The starting design is a 63-residue minibinder against a bacterial histidine phosphatase family protein.

Target: MDVRPVLSSAADSARDWILMKTIFLLRHAKSSWDDTSRDDHDRPLNQRGERAAALVGRFLQQEGLIPDLILCSSAKRTRETLTLVQAVLGDDHPALIEPDLYLAAADVLFDRLRKVGEDAASVMLIGHNPGLEDLATTLIAPKATALEDKLAAKFPTGGLAVIRLPGTRWRDLKRRSGSLELFVVPRDLV

Starting design: MSRRKPDATLVVPAPPGQSVRKMRELIELARRQNIRVILVVGKSSEVFDRALERFRALDAASR

This is the structural model for those sequences.
Amino acid sequence: MDVRPVLSSAADSARDWILMKTIFLLRHAKSSWDDTSRDDHDRPLNQRGERAAALVGRFLQQEGLIPDLILCSSAKRTRETLTLVQAVLGDDHPALIEPDLYLAAADVLFDRLRKVGEDAASVMLIGHNPGLEDLATTLIAPKATALEDKLAAKFPTGGLAVIRLPGTRWRDLKRRSGSLELFVVPRDLV
Amino acid sequence: MSRRKPDATLVVPAPPGQSVRKMRELIELARRQNIRVILVVGKSSEVFDRALERFRALDAASR
């Protein structure tokens, strides 16, 4: 433990892990259409969406999938999703509320990720389609896996993708370089 | 710490590249004062730095 050389195959795997960034993509939970006079930005979650967000929070906690930082669109449905996830994870996990993430295109989201503070190893984006699903495509080096097929078929409300990318710095983030490690939807969590 | 209603909610701007460690510290120190912090993206770190310094001082005085 003290001064042993770290040259084993296991040590190489540990160093590869340290050189990775992790990105969680969470599409806001199911929202309500009950009040048609309300601006889209201010549409809340419905009851099903509230339950789904709590399920996602429990899944993250149980699996130890805890982001260092959360970037959250200013929309009501994304902020309510955040609140429900934080109710399970605790509210000591920093989350930045950002108007520019509302309905943002994948290029905007990608550029934002490159500005994340360098002491974060992992970041969760809570946002909207099609920007989130397009961002997933932008990040993943395609390997034609079953998970990739599932994500490409549908990235629903409350869907969670976990993508790992090589690199030690967010500012050096590269397109088409990551692997899809996990993709779950609320239906999978019941 | 507190699962009770906070005495106040403070909205604090932070720049896009703000240190995660410092954001976590601000949240925890504010929680000790029963203050909820909502972080929003902003242009300057000045307000953030002042808020952090203030809560550090309050925490030191409480110990």
């Amino acid at each position: 433990m003290d001064v042993r050389p770290v040259l084993s195959s296991a040590a190489d795997s540990a160093r590869d892990w340290i050189l990775m960034k992790t990105i969680f993509l969470l599409r806001h939970a199911k929202s309500s259409w009950d009040d048609t006079s309300r601006d889209d930005h201010d549409r809340p979650l419905n009851q099903r969406g509230e339950r789904a967000a709590a399920l996602v929070g429990r899944f993250l906690q149980q699996e130890g999938l805890i982001p260092d930082l959360i970037l959250c669109s200013s929309a009501k449905r994304t902020r309510e999703t955040l609140t429900l996830v934080q109710a399970v994870l605790g509210d000591d996990h920093p989350a930045l509320i950002e108007p520019d993430l509302y309905l943002a295109a994948a290029d905007v989201l990608f550029d934002r990720l490159r500005k994340v503070g360098e002491d974060a190893a992992s970041v969760m984006l809570i946002g909207h389609n099609p920007g989130l699903e397009d961002l997933a495509t932008t990040l993943i080096a395609p390997k034609a896996t079953a998970l990739e097929d599932k994500l490409a078929a549908k990235f629903p409300t409350g869907g969670l993708a976990v993508i790992r990318l090589p690199g030690t710095r967010w500012r050096d983030l590269k397109r088409r370089s990551g692997s899809l490690e996990l993709f779950v939807v609320p239906r999978d969590l019941v | 710490m507190s699962r009770r209603k906070p005495d106040a909610t403070l909205v604090v701007p932070a720049p896009p590249g703000q240190s995660v460690r410092k954001m976590r510290e601000l949240i925890e120190l504010a929680r000790r004062q029963n203050i909820r912090v909502i972080l929003v993206v902003g242009k300057s770190s000045e307000v953030f730095d002042r808020a952090l310094e203030r809560f550090r001082a309050l925490d030191a005085a409480s110990r």

The binder's second strand pairs with the target's Ile97 through the backbones of Leu39 and Val41. Its first helix lies across target Leu69, Pro94 and Leu96, with Val20 and Arg21 at the helix start making backbone hydrogen bonds to target Asp119. All structures and binding effects here are computed, not measured, and may be mistaken. Each step mutates the reference, the best design so far, and is compared with it.

Step 1 is R24A/V41S. Arg24 rests on target Pro94, while Val41 pairs with target Ile97 and lies against Glu98. Predicted binding is essentially unchanged, and the starting design remains the reference. Both smaller residues keep these contacts, with minor repacking nearby. Strand pairing uses backbone atoms, which probably explains why serine can stand in for valine.

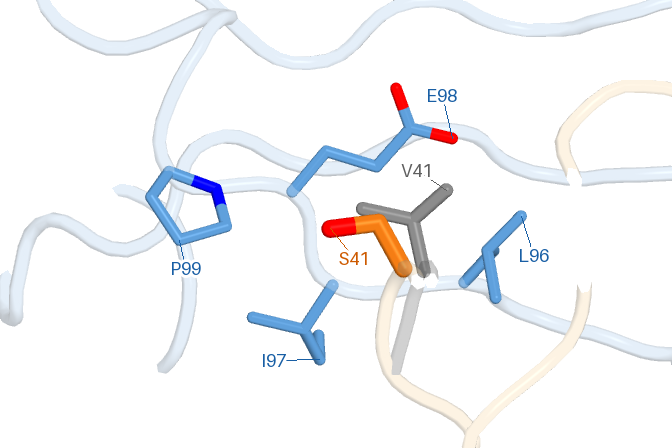
V41S beside target Leu96, Ile97, Glu98 and Pro99, with the old side chain gray, the new one orange and the target's residues blue. Dashes in these pictures mark polar contacts in a single prediction; only those that persist from model to model count as bonds in the text.

Step 2 tries V20M/R24Q. Val20 sits against target Asp68 and Ala120, and Arg24 against Pro94. The modelled interaction gets much weaker, and the pair is dropped. Met20 keeps the backbone bond and adds side-chain contact with target Asp119, while Gln24 still reaches Pro94. Since alanine was tolerated at 24, the longer methionine is the likelier cause, though the contacts show no obvious defect.

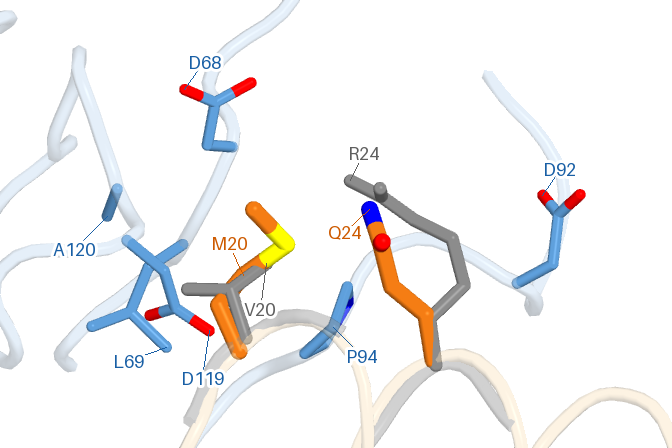
V20M/R24Q with target Asp68, Leu69, Pro94, Asp119 and Ala120.

Step 3 makes I38P/L39P in the second strand. Ile38 only grazes target Ile97, whereas Leu39 pairs with its backbone. The predicted effect is negative, so the reference stands. Pro39 touches target Ala95 and Ile97, but the backbone bond is gone, and Pro38 makes no lasting contact. Proline has no amide hydrogen and fits strands poorly, so these two plausibly disrupt the pairing.

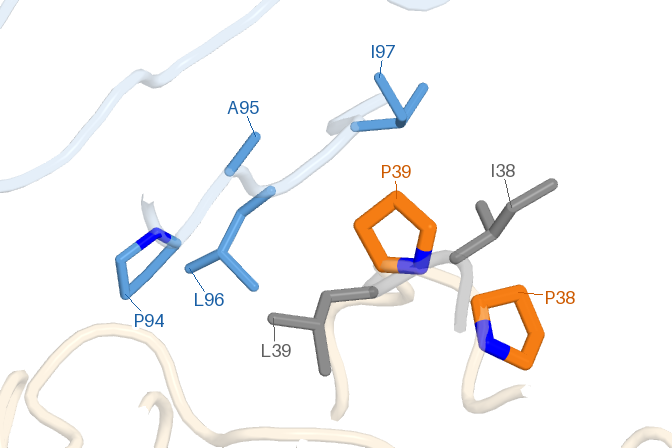
I38P/L39P alongside target Pro94, Ala95, Leu96 and Ile97.

Step 4 is P16L/V41Q. The backbone of Pro16 hydrogen-bonds to target Arg112, and Val41 pairs with Ile97. The calculation strongly disfavors this variant, which is set aside. The binder adopts a different pose, with Leu16 against target Arg79 and Glu80, and Gln41 hydrogen-bonded to Arg79 and Thr83. These contacts apparently do not make up for the original anchors.

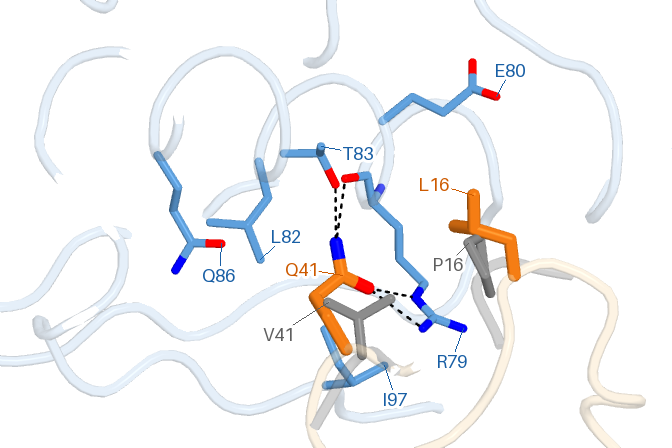
P16L/V41Q near target Arg79, Glu80, Leu82, Thr83 and Ile97, with the old binder laid onto the new pose.

Step 5 introduces Q18M/R21I. Gln18 brushes target Gly117, and Arg21 binds Asp119 through its backbone. Predicted binding is improved, and this becomes the reference. Met18 remains marginal, while Ile21 keeps the hydrogen bond and also leans on target Asp119. That added packing may help, but the two mutations are not tested separately.

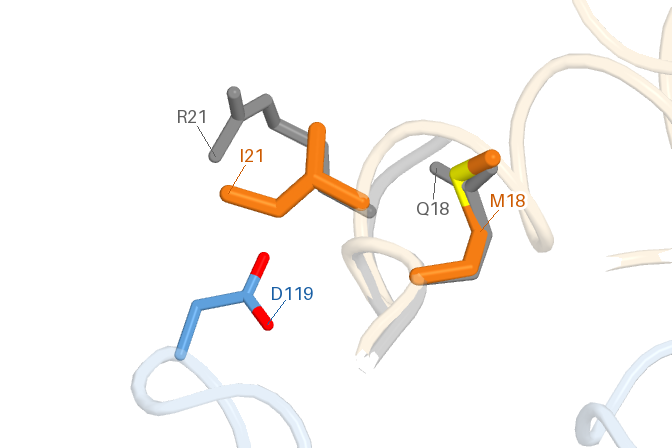
Q18M/R21I with target Asp119.

Step 6 combines G17D/V20T/I21N. Gly17 skims target Lys115, Val116 and Gly117, while Val20 and Ile21 hold Asp119 at the helix start. The predicted effect is strongly negative, and none of these is kept. The variant has no reliable placement, so its contacts cannot be read. The loop may need glycine's flexibility, or threonine may fit less well than valine against target Ala120.

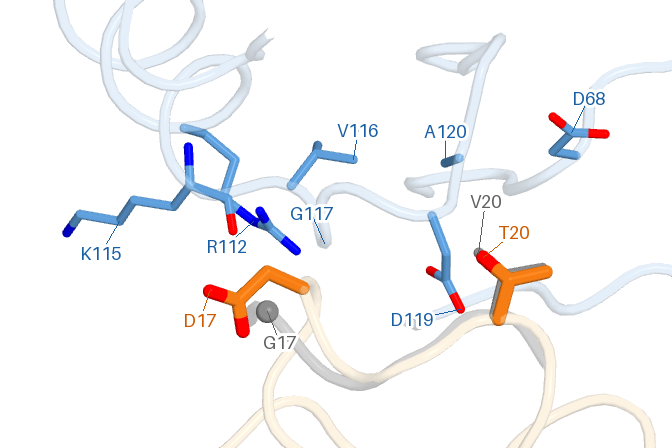
G17D and V20T laid onto the reference pose, near target Asp68, Arg112, Lys115, Gly117, Asp119 and Ala120.

Step 7 tests A14Y/S19Y/V41K. Ala14 lightly touches target Leu96, Ser19 hydrogen-bonds to Asp119, and Val41 pairs with Ile97. Predicted binding is greatly reduced, leaving the reference in place. No dependable pose emerges. Three larger side chains could crowd the interface, and tyrosine is unlikely to reproduce serine's short-reach hydrogen bond.

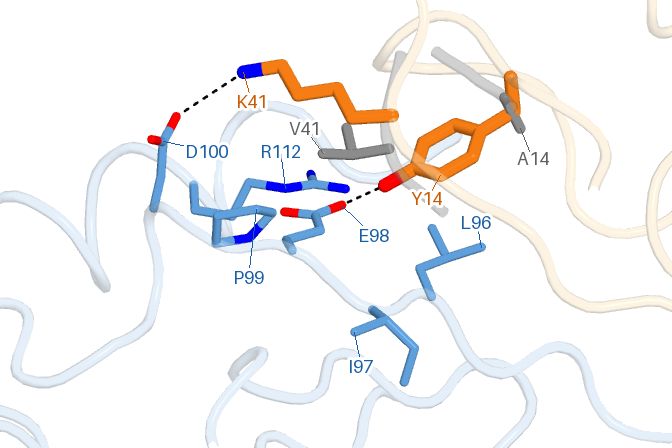
A14Y and V41K with target Leu96, Ile97, Glu98, Asp100 and Arg112.

Step 8 is I27L/R54F/F55Y. Ile27 lies on target Asp92 and Pro94, while Arg54 and Phe55 in the second helix have no persistent contact. The modelled interaction gets stronger, and all three mutations enter the reference. Leu27 touches the same residues, and Phe54 and Tyr55 stay off the target. The contacts do not explain the gain; leucine's greater preference for helices is one possibility.

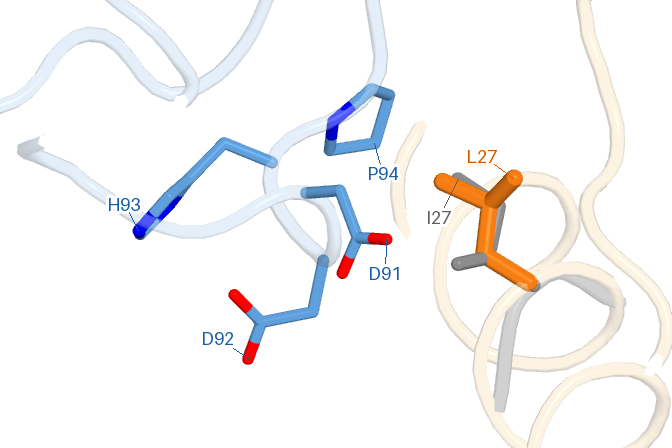
I27L beside target Asp91, Asp92, His93 and Pro94.

Step 9 makes P15D/R31Y/I38L. Arg31 forms a salt bridge with target Asp91, while Pro15 and Ile38 just reach Leu96 and Ile97, respectively. This set is strongly disfavored by the calculation and is discarded. Its placement on the target is uncertain. Tyrosine cannot form the salt bridge, and losing proline may loosen the loop, but neither effect is isolated.

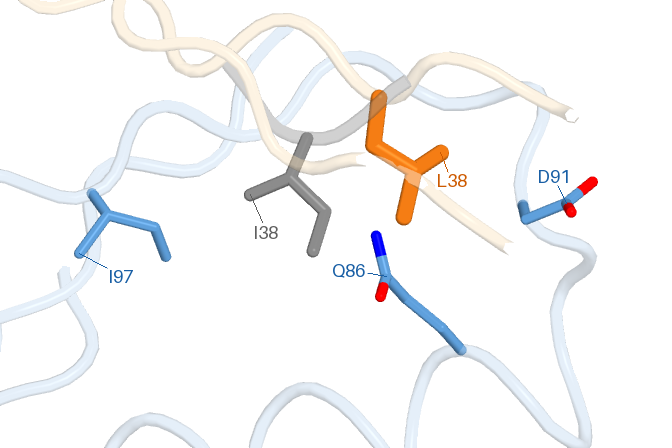
I38L laid onto the reference pose, with target Gln86, Asp91 and Ile97.

Step 10 tries A14D/M23Y. Ala14 is at the edge of target Leu96, and Met23 nestles among Leu69, Pro94 and Leu96. The modelled interaction weakens sharply, and the reference is retained. The binder finds no convincing pose. A rigid tyrosine may not fit where flexible methionine does, and aspartate would bring charge beside a hydrophobic patch.

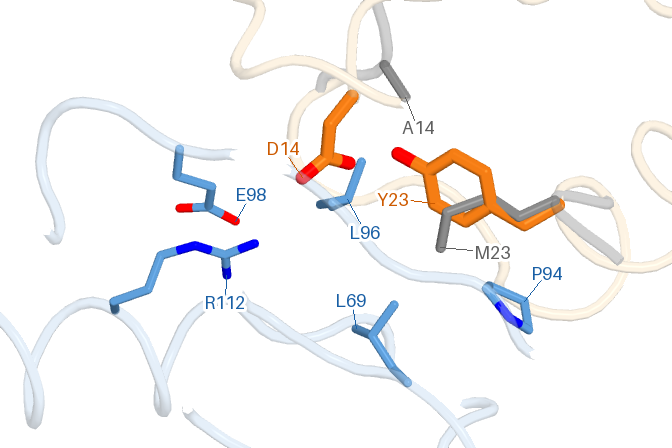
A14D/M23Y laid onto the reference pose, near target Leu69, Pro94, Leu96, Glu98 and Arg112.

Step 11 introduces A14L/P16F/I38T. Ala14 and Ile38 make glancing contact with target Leu96 and Ile97, and Pro16 bonds to Arg112. Predicted binding falls steeply, so these are not carried forward. Leu14 now presses on target Leu96, which Met23 no longer reaches. Phe16 lies against target Arg112 and Lys115 without the backbone bond. The added bulk seems to displace more useful contacts.

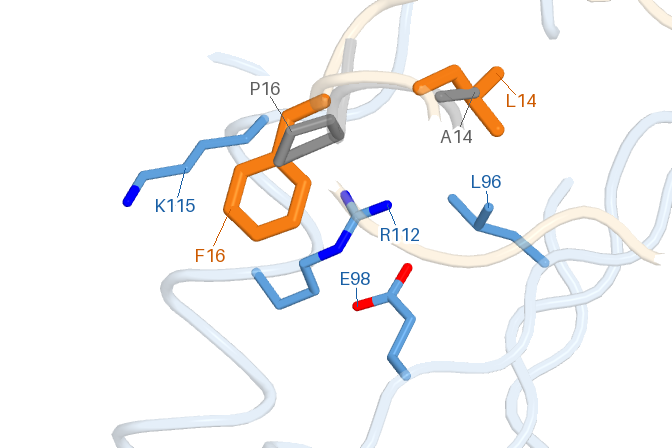
A14L and P16F with target Leu96, Glu98, Arg112 and Lys115.

Step 12 combines I21P/I38L/V40A. Ile21 bonds to and leans on target Asp119; Val40 rests on Ile97, which Ile38 scarcely touches. The effect on predicted binding is large and negative, and the variant is dropped. Pro21, lacking an amide hydrogen, loses the bond to target Asp119. Leu38 and Ala40 make little or no contact, and binder Glu28 comes near the like-charged target Asp92. Any of these could contribute.

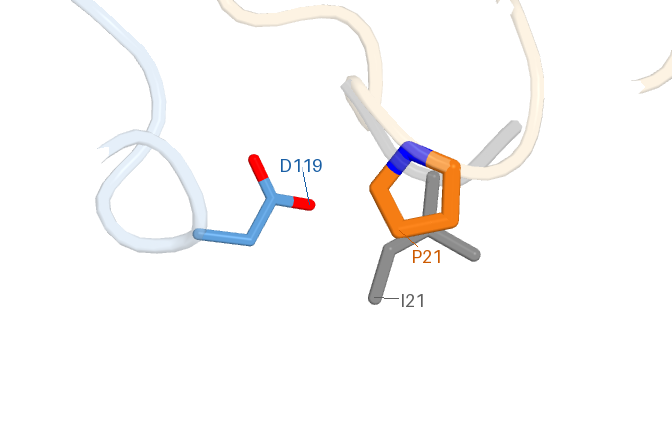
I21P next to target Asp119.

Step 13 is K5P/I21E/K43E. Lys5 and Lys43 sit in loops without steady target contact, while Ile21 holds target Asp119. The calculation favors this variant, which becomes the reference. Pro5 and Glu43 remain off the interface. Glu21 keeps the backbone bond, although it puts a negative charge beside target Asp119. The contacts do not account for the gain, which might come from the binder's own fold, since glutamate suits the first turn of a helix.

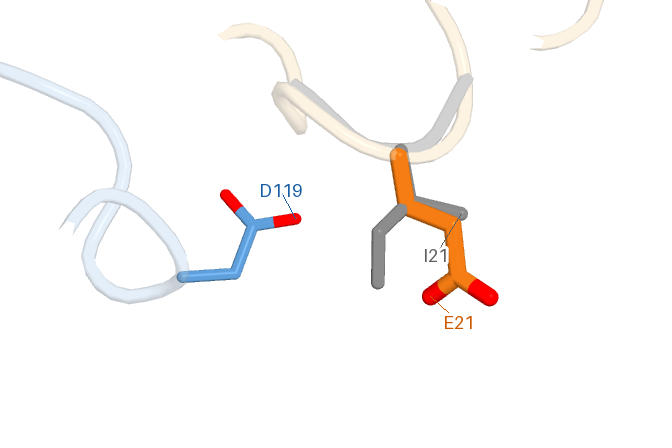
I21E next to target Asp119.

Step 14 tests M18F/R24F/R31K. In the current reference, Arg24 forms a salt bridge with target Asp68 as well as resting on Pro94. Met18 and Arg31 only brush target Gly117 and Asp91. Predicted binding is much reduced, and the reference holds. No trustworthy pose is found. Phenylalanine at 24 would remove the salt bridge and add bulk; with alanine tolerated earlier, before that bridge appeared, either could matter.

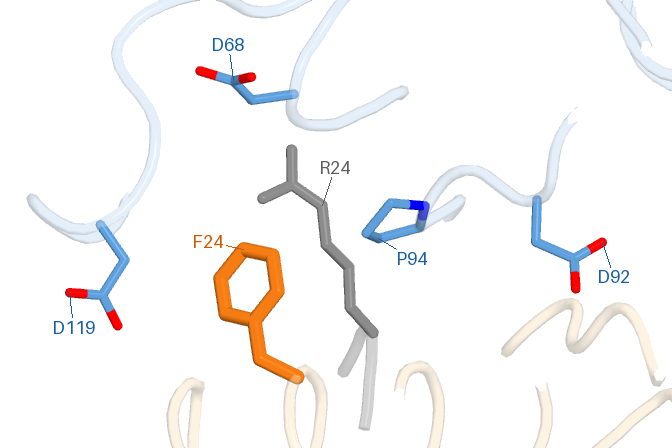
R24F with target Asp68, Asp92, Pro94 and Asp119.

Step 15 makes P16K/I38Y/L39Q. Pro16 bonds to target Arg112, Ile38 grazes Ile97, and Leu39 pairs with it. The modelled interaction is far weaker, and the mutations are left out. Yet both backbone bonds survive, Lys16 gains a salt bridge with target Asp100, and binder Arg36 gains one with Asp91. Tyr38 loses touch with the target. The contacts leave the result unexplained; the binder's loop or strand may be less well supported.

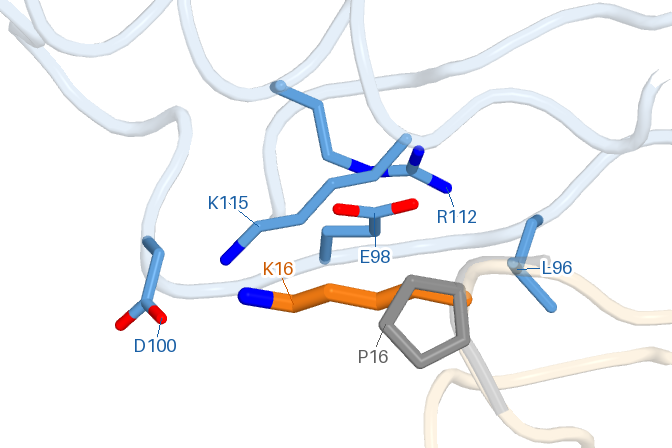
P16K among target Leu96, Glu98, Asp100, Arg112 and Lys115.

The best design is the step 13 reference, carrying K5P/Q18M/R21E/I27L/K43E/R54F/F55Y. Its predicted binding is far better than that of the start, and its interface is modelled with confidence.

Final design: MSRRPPDATLVVPAPPGMSVEKMRELLELARRQNIRVILVVGESSEVFDRALEFYRALDAASR

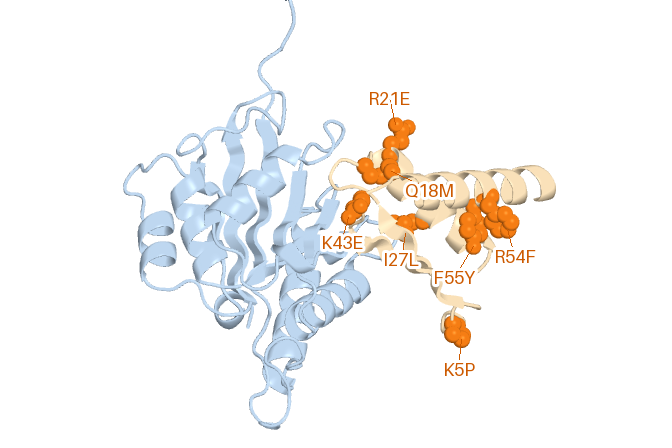
The final complex, with the target pale blue, the binder pale orange and the side chains that differ from the start as orange spheres.

Against this target, the predictions favor a binder anchored largely by its backbone: positions 39 and 41 paired with target Ile97, positions 20 and 21 bonded to target Asp119, and position 16 bonded to target Arg112. Position 21 accommodates arginine, isoleucine or glutamate, and 41 accommodates valine or serine. Around these anchors, the favored side chains are proline at 16, a small hydrogen-bonding serine at 19, compact valine at 20, flexible methionine at 23 on the target's hydrophobic patch, and an aliphatic residue at 27 over target Pro94. Arginine at 24 can reach target Asp68.

The predictions argue against proline at 21 or 39, where it costs backbone bonds, and against larger side chains at 14, 20, 23 and 41. Every variant that replaces Pro16 or Ile38 is also disfavored, even though Ile38 hardly meets the target. Because all mutations come in groups, these are leads rather than single-residue rules, and extra contacts or salt bridges alone do not ensure stronger predicted binding.